Recognition of a bacterial haloacid dehalogenase by a nanobody

The target was a bacterial haloacid dehalogenase, or possibly a single domain of one.

Target sequence: MQVVIFDFYGVIYNPLTSQPTAGLREFVELLNAQAVHCGVASSTQSSTIETFLQEHGLDSYFPVVIGSDKVTRIKPDPECYRAVAKAYTVQPADCIVIDDSLDAVAEAKQAGFETVFFGNDLDSFEKIATLLKL

Starting nanobody: QVQLVESGGGLVQAGDSLRLSCAASGLTSSILVMGWFRQAPGREREFVASIPVKGAATYGTDSVKGRFAISRDNAKNTMYLQMNSLKPEDTAVYYCAAVGWSSATDLEMYWGQGTQVTVSS

Backbone model:
């Protein structure tokens, strides 16, 4: 595992609180400690995502942000995930996509990414960290 | 649109240090990530290290971790690879690489011509 690709809305961003999702910072710190890159792939505009990350001191963990303005085809098309992989010079199989959209997760898996659906039994970063043995 | 020029390669003895430089020119404001790859004769090109313009460096294998250090000077658009405690198995052509935007929606990967590092026993 070399790259984790995060959805923004409902994954990084908690729309109920307008804050980062609980446990996100600790999760990306664990990934960083293991030399795992992080990126964002979202149907939200890149500048909106970048502003949010800066406001919460998270921007240094996400140097690659691929929003709707950086792709020609939005989710569930996997273009945005492929763009993060390309920026880090890795293959889809070297990446894990964390997204709360079933259609996006299905398309990402078909494109060769490993995937985690954020929801149901895996609705917290603590549970995902346990799954990934972090 | 981005040109990369490596320097600093050469012939050294096992245990020596060497510092590689990669100067970027052209559309450098579009660069997201820079890195080093290497290719020994008869082998596939392998990842050595990378550094995003903003963020922490990463290293390809445990054998280089702790011996090699990648850094950037953003003002000079120059990336460095400090290689310490060199071993004969580090002998390879070392390539600078960068990934950046070539248009609003296209990422492009750029390569330097490579610099030879030879480590004698």
């Amino acid at each position: 595992m070399q790259v984790v690709i995060f959805d923004f809305y409902g994954v990084i961003y908690n729309p109920l609180t307008s804050q980062p999702t609980a446990g996100l910072r600790e999760f990306v710190e664990l990934l960083n400690a293991q030399a795992v890159h992080c990126g964002v792939a979202s149907s939200t505009q890149s500048s909106t995502i970048e502003t949010f990350l800066q406001e919460h001191g998270l921007d240094s963990y996400f140097p690659v942000v691929i929003g709707s303005d950086k792709v020609t085809r939005i989710k569930p098309d996997p273009e945005c995930y492929r763009a993060v992989a390309k920026a880090y010079t890795v293959q889809p199989a070297d990446c894990i996509v964390i997204d709360d959209s079933l259609d996006a997760v299905a398309e990402a898996k078909q494109a060769g990414f490993e995937t985690v659906f954020f929801g149901n039994d895996l609705d917290s970063f603590e549970k995902i960290a346990t799954l990934l043995k972090l | 649109q981005v040109q990369l020029v490596e320097s600093g390669g050469g012939l050294v003895q096992a245990g020596d240090s060497l510092r590689l430089s990669c100067a970027a020119s052209g559309l450098t404001s579009s660069i997201l990530v820079m890195g080093w790859f290497r290719q020994a004769p008869g082998r596939e090109r392998e990842f050595v290290a990378s550094i995003p313009v903003k963020g922490a460096a990463t290293y390809g294998t445990d054998s280089v971790k702790g011996r090699f250090a990648i850094s950037r000077d953003n003002a000079k658009n120059t990336m460095y690879l400090q290689m310490n405690s060199l071993k004969p198995e580090d002998t390879a052509v070392y390539y600078c690489a960068a990934v950046g935007w070539s248009s609003a929606t296209d990422l492009e990967m750029y390569w330097g011509q490579g610099t030879q590092v030879t480590v004698s026993s």

The site on the target took in strand residues His37, Val64 and Ile66, loop residues such as Pro63, Thr72 and Thr89, and helical residues including Lys70, Ala83, Lys86, Ala87 and Tyr88. The nanobody met it with all three complementarity-determining loops (CDRs) and with framework residue Phe37. Numbering is sequential along each chain and follows no antibody scheme.

All structures and binding outcomes were computational estimates, and none was measured. Each design made one mutation in the nanobody and was compared with the parent sequence, the best found up to that point.

K54N changed a CDR2 lysine that only grazed target Ser60 and Pro63. Predicted affinity was essentially flat, and the parent was kept. Asn54 brushed the same residues and target Asp59, while nanobody Ser50 gained a hydrogen bond to target His37. The lysine's charge seemed to matter little here.

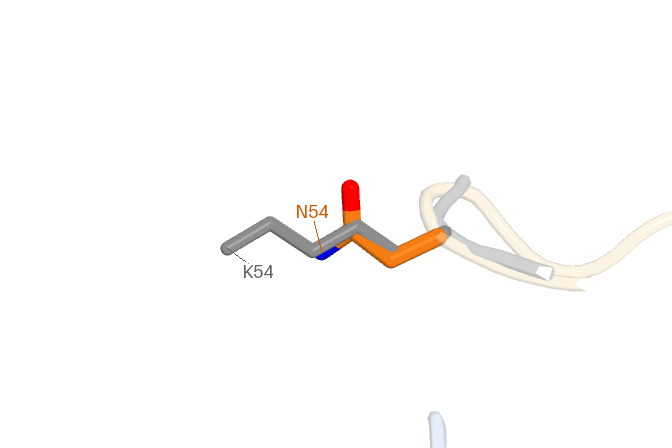
K54N, with no target residue near enough to draw; close-ups show the old side chain in gray, the new one in orange and target residues in blue. Only one of the repeated predictions is pictured each time, with dashes for its possible hydrogen bonds; the text follows the consensus of the predictions, so the two can differ.

L107P replaced a CDR3 leucine that lay against target Ala83, Lys86 and Ala87 and made a backbone hydrogen bond to Lys86. With this mutation, the nanobody was predicted to bind far worse, and it was dropped. No reliable complex emerged. Proline lacks both leucine's reach and a backbone NH, so packing and hydrogen bonding may both have suffered.

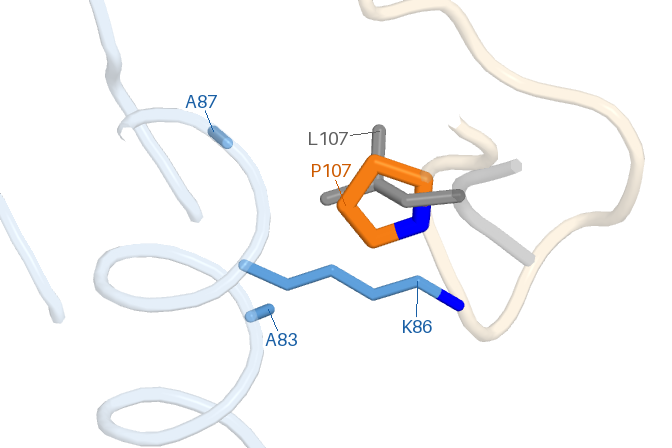
L107P with target Ala83, Lys86 and Ala87.

P52T altered the CDR2 proline resting on target His37 and Pro63. Relative to the parent sequence, the modelled interaction was much weaker, and proline stayed. The design could not be placed with confidence. Threonine is similar in size, but it adds a hydroxyl and frees a backbone that the ring had probably held in shape.

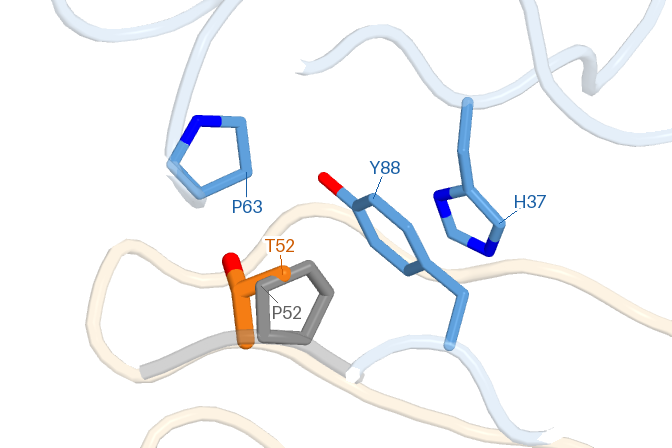
P52T overlaid on the parent pose, with target His37, Pro63 and Tyr88.

P52W put tryptophan in place of the same proline, against target His37 and Pro63. Predicted affinity fell steeply, and the design was set aside. Its binding mode was uncertain. Besides giving up the backbone restraint, it may have brought more bulk than the space allowed.

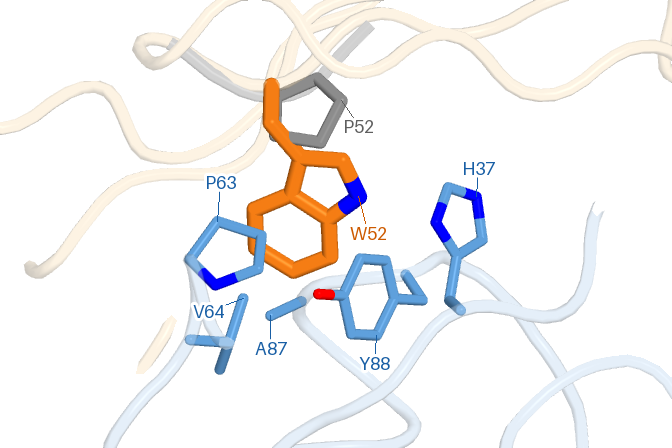
P52W overlaid on the parent pose, with target His37, Pro63, Val64, Ala87 and Tyr88.

P52V offered target His37 and Pro63 a small, nonpolar substitute for the proline. The nanobody was expected to bind far less well, so the parent stood. Again there was no dependable pose. Since polar, bulky and compact hydrophobic replacements had all fared alike, the proline ring itself was probably what counted.

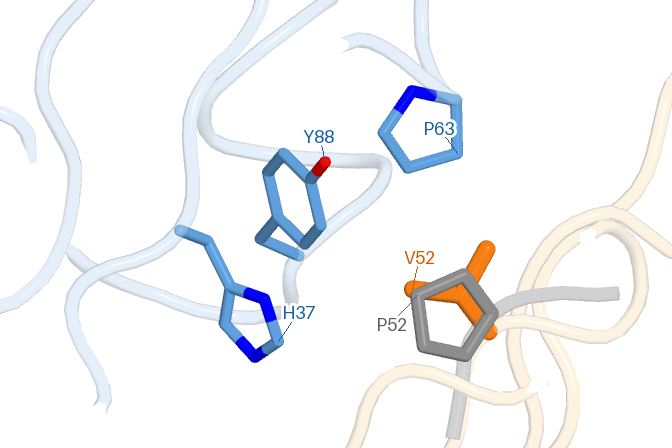
P52V with target His37, Pro63 and Tyr88.

A104P changed a CDR3 alanine in faint contact with target Asp69 and Lys70. The computed interaction was neither clearly stronger nor weaker than the parent's, and the mutation was not adopted. Pro104 kept the same faint contacts, suggesting that the loop accepted the ring without gaining from it.

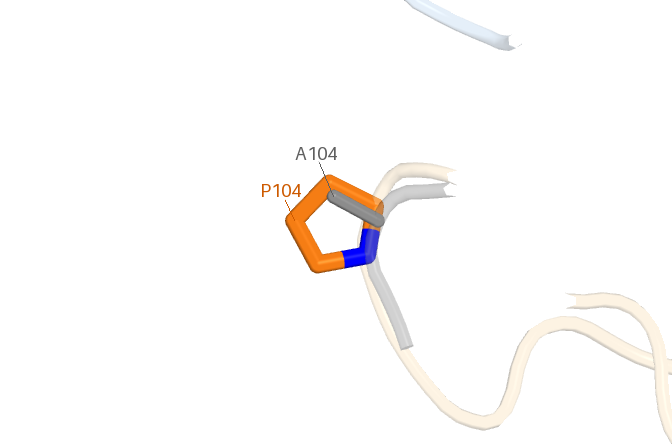
A104P, with no target residue near enough to draw.

L32A shortened a CDR1 leucine that only skimmed target Ala87. Predicted affinity went sharply down, and leucine was retained. No credible pose was found. So light a contact did not explain the loss, and the leucine may instead have supported the nanobody's own loops.

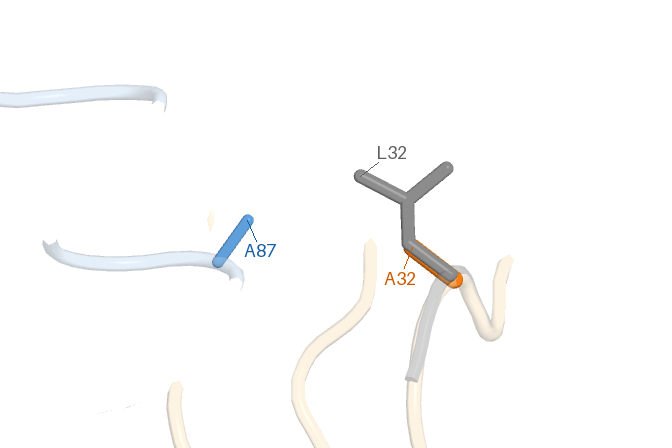
L32A overlaid on the parent pose, with target Ala87.

L32V kept a branched hydrocarbon where the leucine had skimmed target Ala87. Binding was predicted to be far poorer, and the design was discarded. The complex could not be modelled reliably. Valine is shorter and branches nearer the backbone, so it may have filled leucine's place badly.

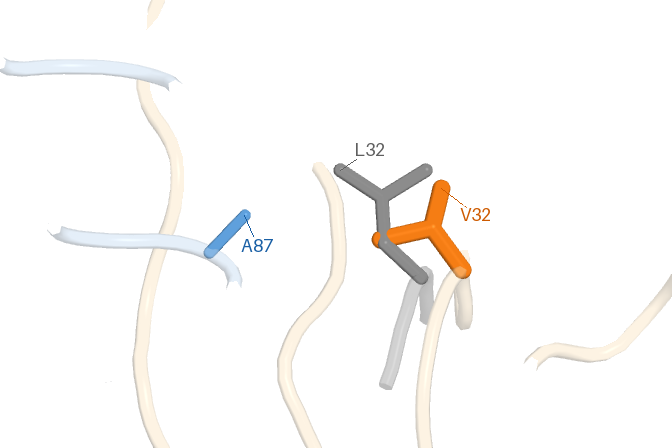
L32V with target Ala87.

L32F exchanged that leucine, at the fringe of target Ala87, for an aromatic residue. Against the parent, the modelled interaction weakened greatly, and the sequence was left unchanged. This pose was also unresolved. With smaller and larger hydrophobic residues both disfavored, the position appeared to select for shape.

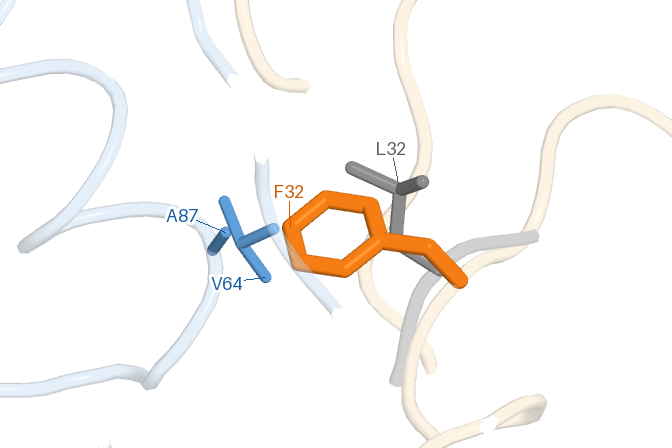
L32F overlaid on the parent pose, with target Val64 and Ala87.

S50D placed a carboxylate in CDR2, where serine had made only glancing contact with target His37. Predicted affinity rose greatly, and this design became the parent sequence. Asp50 both hydrogen-bonded to His37 and packed against it. Carboxylates are good acceptors for an imidazole NH, especially when the ring is protonated. A serine hydrogen bond to His37 had brought no gain in K54N, so aspartate's charge or closer fit probably mattered.

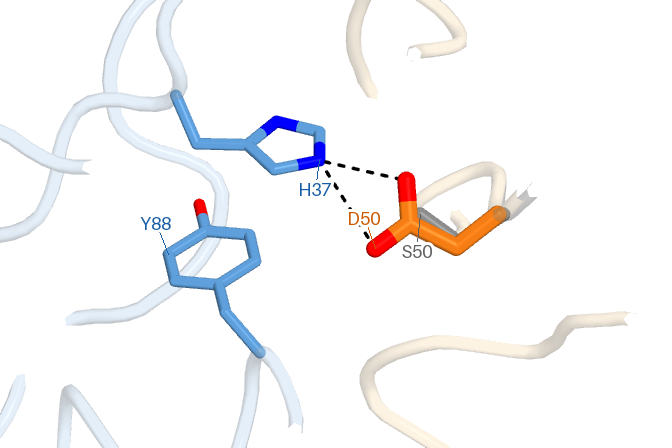
S50D with target His37 and Tyr88.

W101Y reduced the CDR3 aromatic side chain lying on target Ile66 and Lys70. The nanobody was predicted to bind worse, and tryptophan was kept. Tyr101 reached the same partners, and nanobody Val33 added a contact with target Ala87, so no lost contact accounted for the result. The broader indole may simply have covered the isoleucine and the lysine's hydrocarbon stem better.

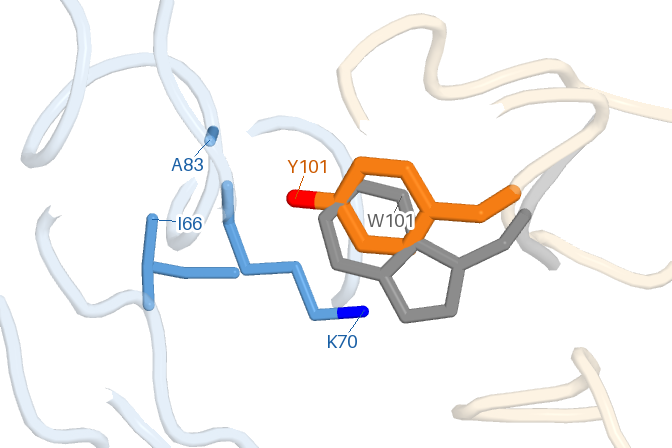
W101Y with target Ile66, Lys70 and Ala83.

M109I changed a CDR3 methionine that rested on target Thr89. Relative to the parent, the computed interaction was stronger, and the mutation was carried forward with S50D. Ile109 packed against target Lys86 in this model. A stiffer, branched side chain may have settled against the helix at less cost in flexibility.

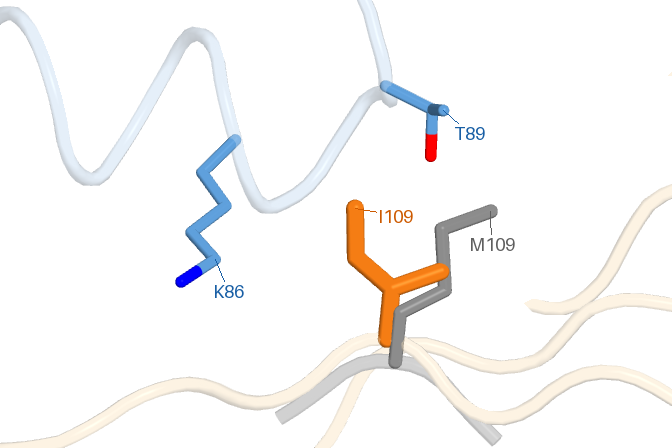
M109I with target Lys86 and Thr89.

L107E introduced a charge at the leucine that covered target Ala83, Lys86 and Ala87 and bonded to Lys86 through its backbone. Predicted affinity dropped a long way, and the parent was retained. No trustworthy pose remained. Although glutamate could in principle pair with the lysine, it would put a carboxylate against two alanines. Together with L107P, this suggested that the patch needed a full-length nonpolar side chain.

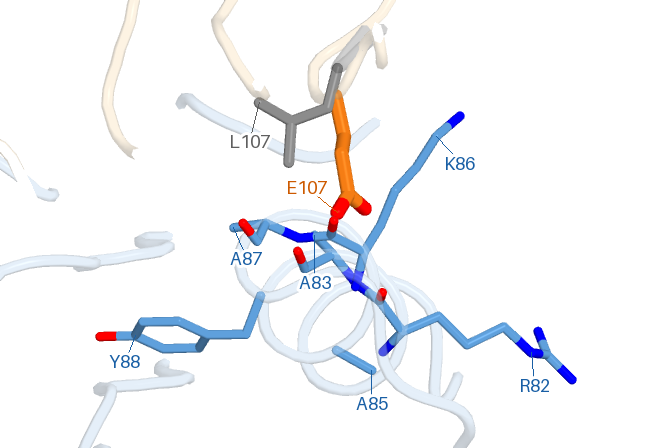
L107E overlaid on the parent pose, with target Arg82, Ala83, Ala85, Lys86, Ala87 and Tyr88.

A56D replaced a CDR2 alanine that lightly touched target Asn32 and His37. The nanobody was expected to bind better, and this design became the parent, now carrying S50D, M109I and A56D. Asp56 itself made no persistent target contact. Nanobody Thr58 lost its packing on target Ala35 and His37 and its hydrogen bond to the histidine, while nanobody Tyr59 came to rest on His37. The benefit was probably indirect, perhaps through a reseating of CDR2.

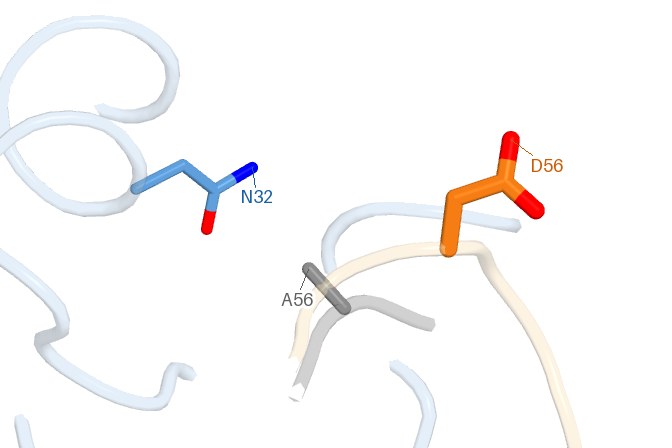
A56D with target Asn32.

L32N made the CDR1 leucine polar, at a point where it now brushed target Pro63, Val64 and Ala87. The modelled interaction was far weaker than the parent's, and the mutation was rejected. No convincing complex was obtained. Asparagine roughly mimics leucine's branching, so the position seemed to need nonpolar character as well as shape.

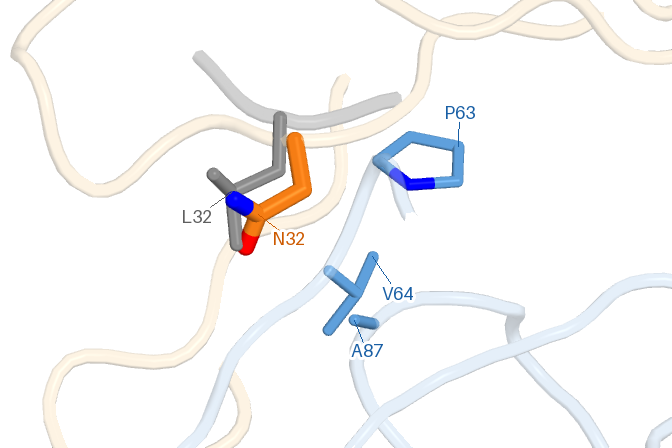
L32N overlaid on the parent pose, with target Pro63, Val64 and Ala87.

V33I added one carbon to the CDR1 valine set against target Tyr88. Predicted affinity was down by a wide margin, and valine stayed. Ile33 kept Tyr88 and also reached target Val64, but nanobody Pro52 lost its packing on target His37, and nanobody Lys54 came away from target Pro63. The extra bulk may have wedged CDR2 off the surface.

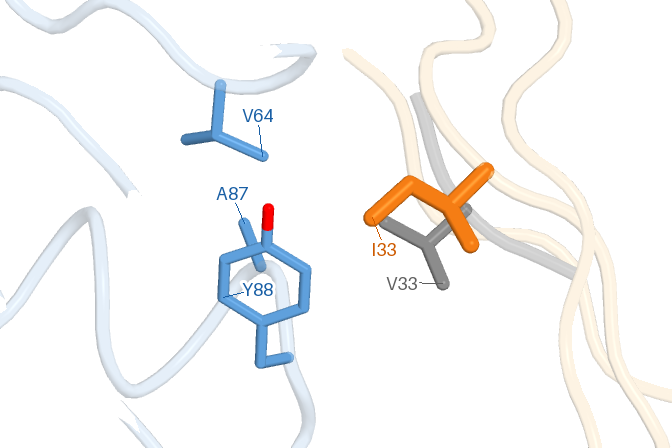
V33I with target Val64, Ala87 and Tyr88.

K54F substituted an aromatic ring for the CDR2 lysine, which in this parent packed on target Pro63. The nanobody was predicted to bind much worse, and the design was not kept. Phe54 only grazed target Asp59 and Pro63, although nanobody Ile109 regained contact with target Lys86. Asparagine had been tolerated in an earlier parent, so this edge of the site may suit polar side chains better than a rigid hydrophobic ring.

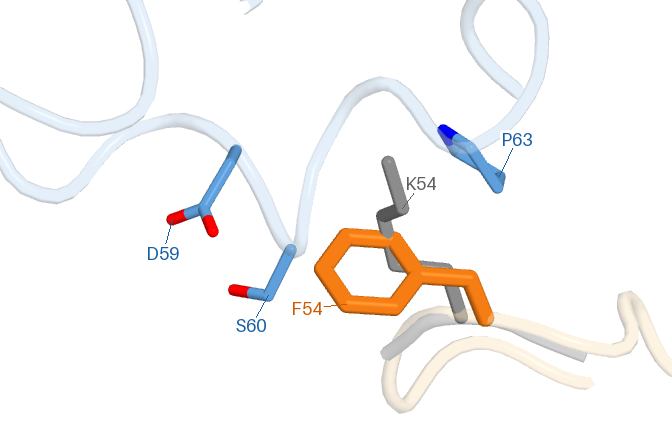
K54F with target Asp59, Ser60 and Pro63.

The best design overall combined S50D, A56D and M109I. It was predicted to bind far better than the starting nanobody, and its interface was modelled with confidence.

Final nanobody: QVQLVESGGGLVQAGDSLRLSCAASGLTSSILVMGWFRQAPGREREFVADIPVKGDATYGTDSVKGRFAISRDNAKNTMYLQMNSLKPEDTAVYYCAAVGWSSATDLEIYWGQGTQVTVSS

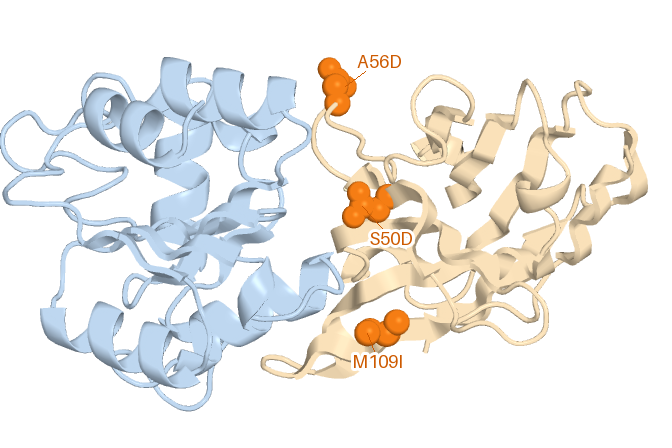
The final complex, with the target in pale blue, the nanobody in pale orange and the side chains that differ from the start as orange spheres.

The predictions favored a binder that surrounded target His37, with aspartate at position 50 as a hydrogen-bonding partner and Pro52 and Tyr59 packed alongside. On the target's helical patch of Ala83, Lys86 and Ala87, they favored the nonpolar side chain and backbone hydrogen bond of nanobody Leu107. They preferred tryptophan to tyrosine at 101, over target Ile66 and Lys70, and isoleucine to methionine at 109, which lay on target Thr89 in the final model. Nanobody Val99, on target Ala87, and Thr105, on target Lys70, Val71 and Thr72, completed the interface but were never varied.

The predictions also favored keeping nanobody Val33 compact against target Tyr88, and keeping position 54 polar near target Pro63. They disfavored every tested replacement of nanobody Leu32 and Pro52, as well as proline or glutamate at 107. Direct contact was an incomplete guide, since Leu32 could not be replaced despite scarcely meeting the target, and Asp56 improved predicted binding without any steady contact of its own.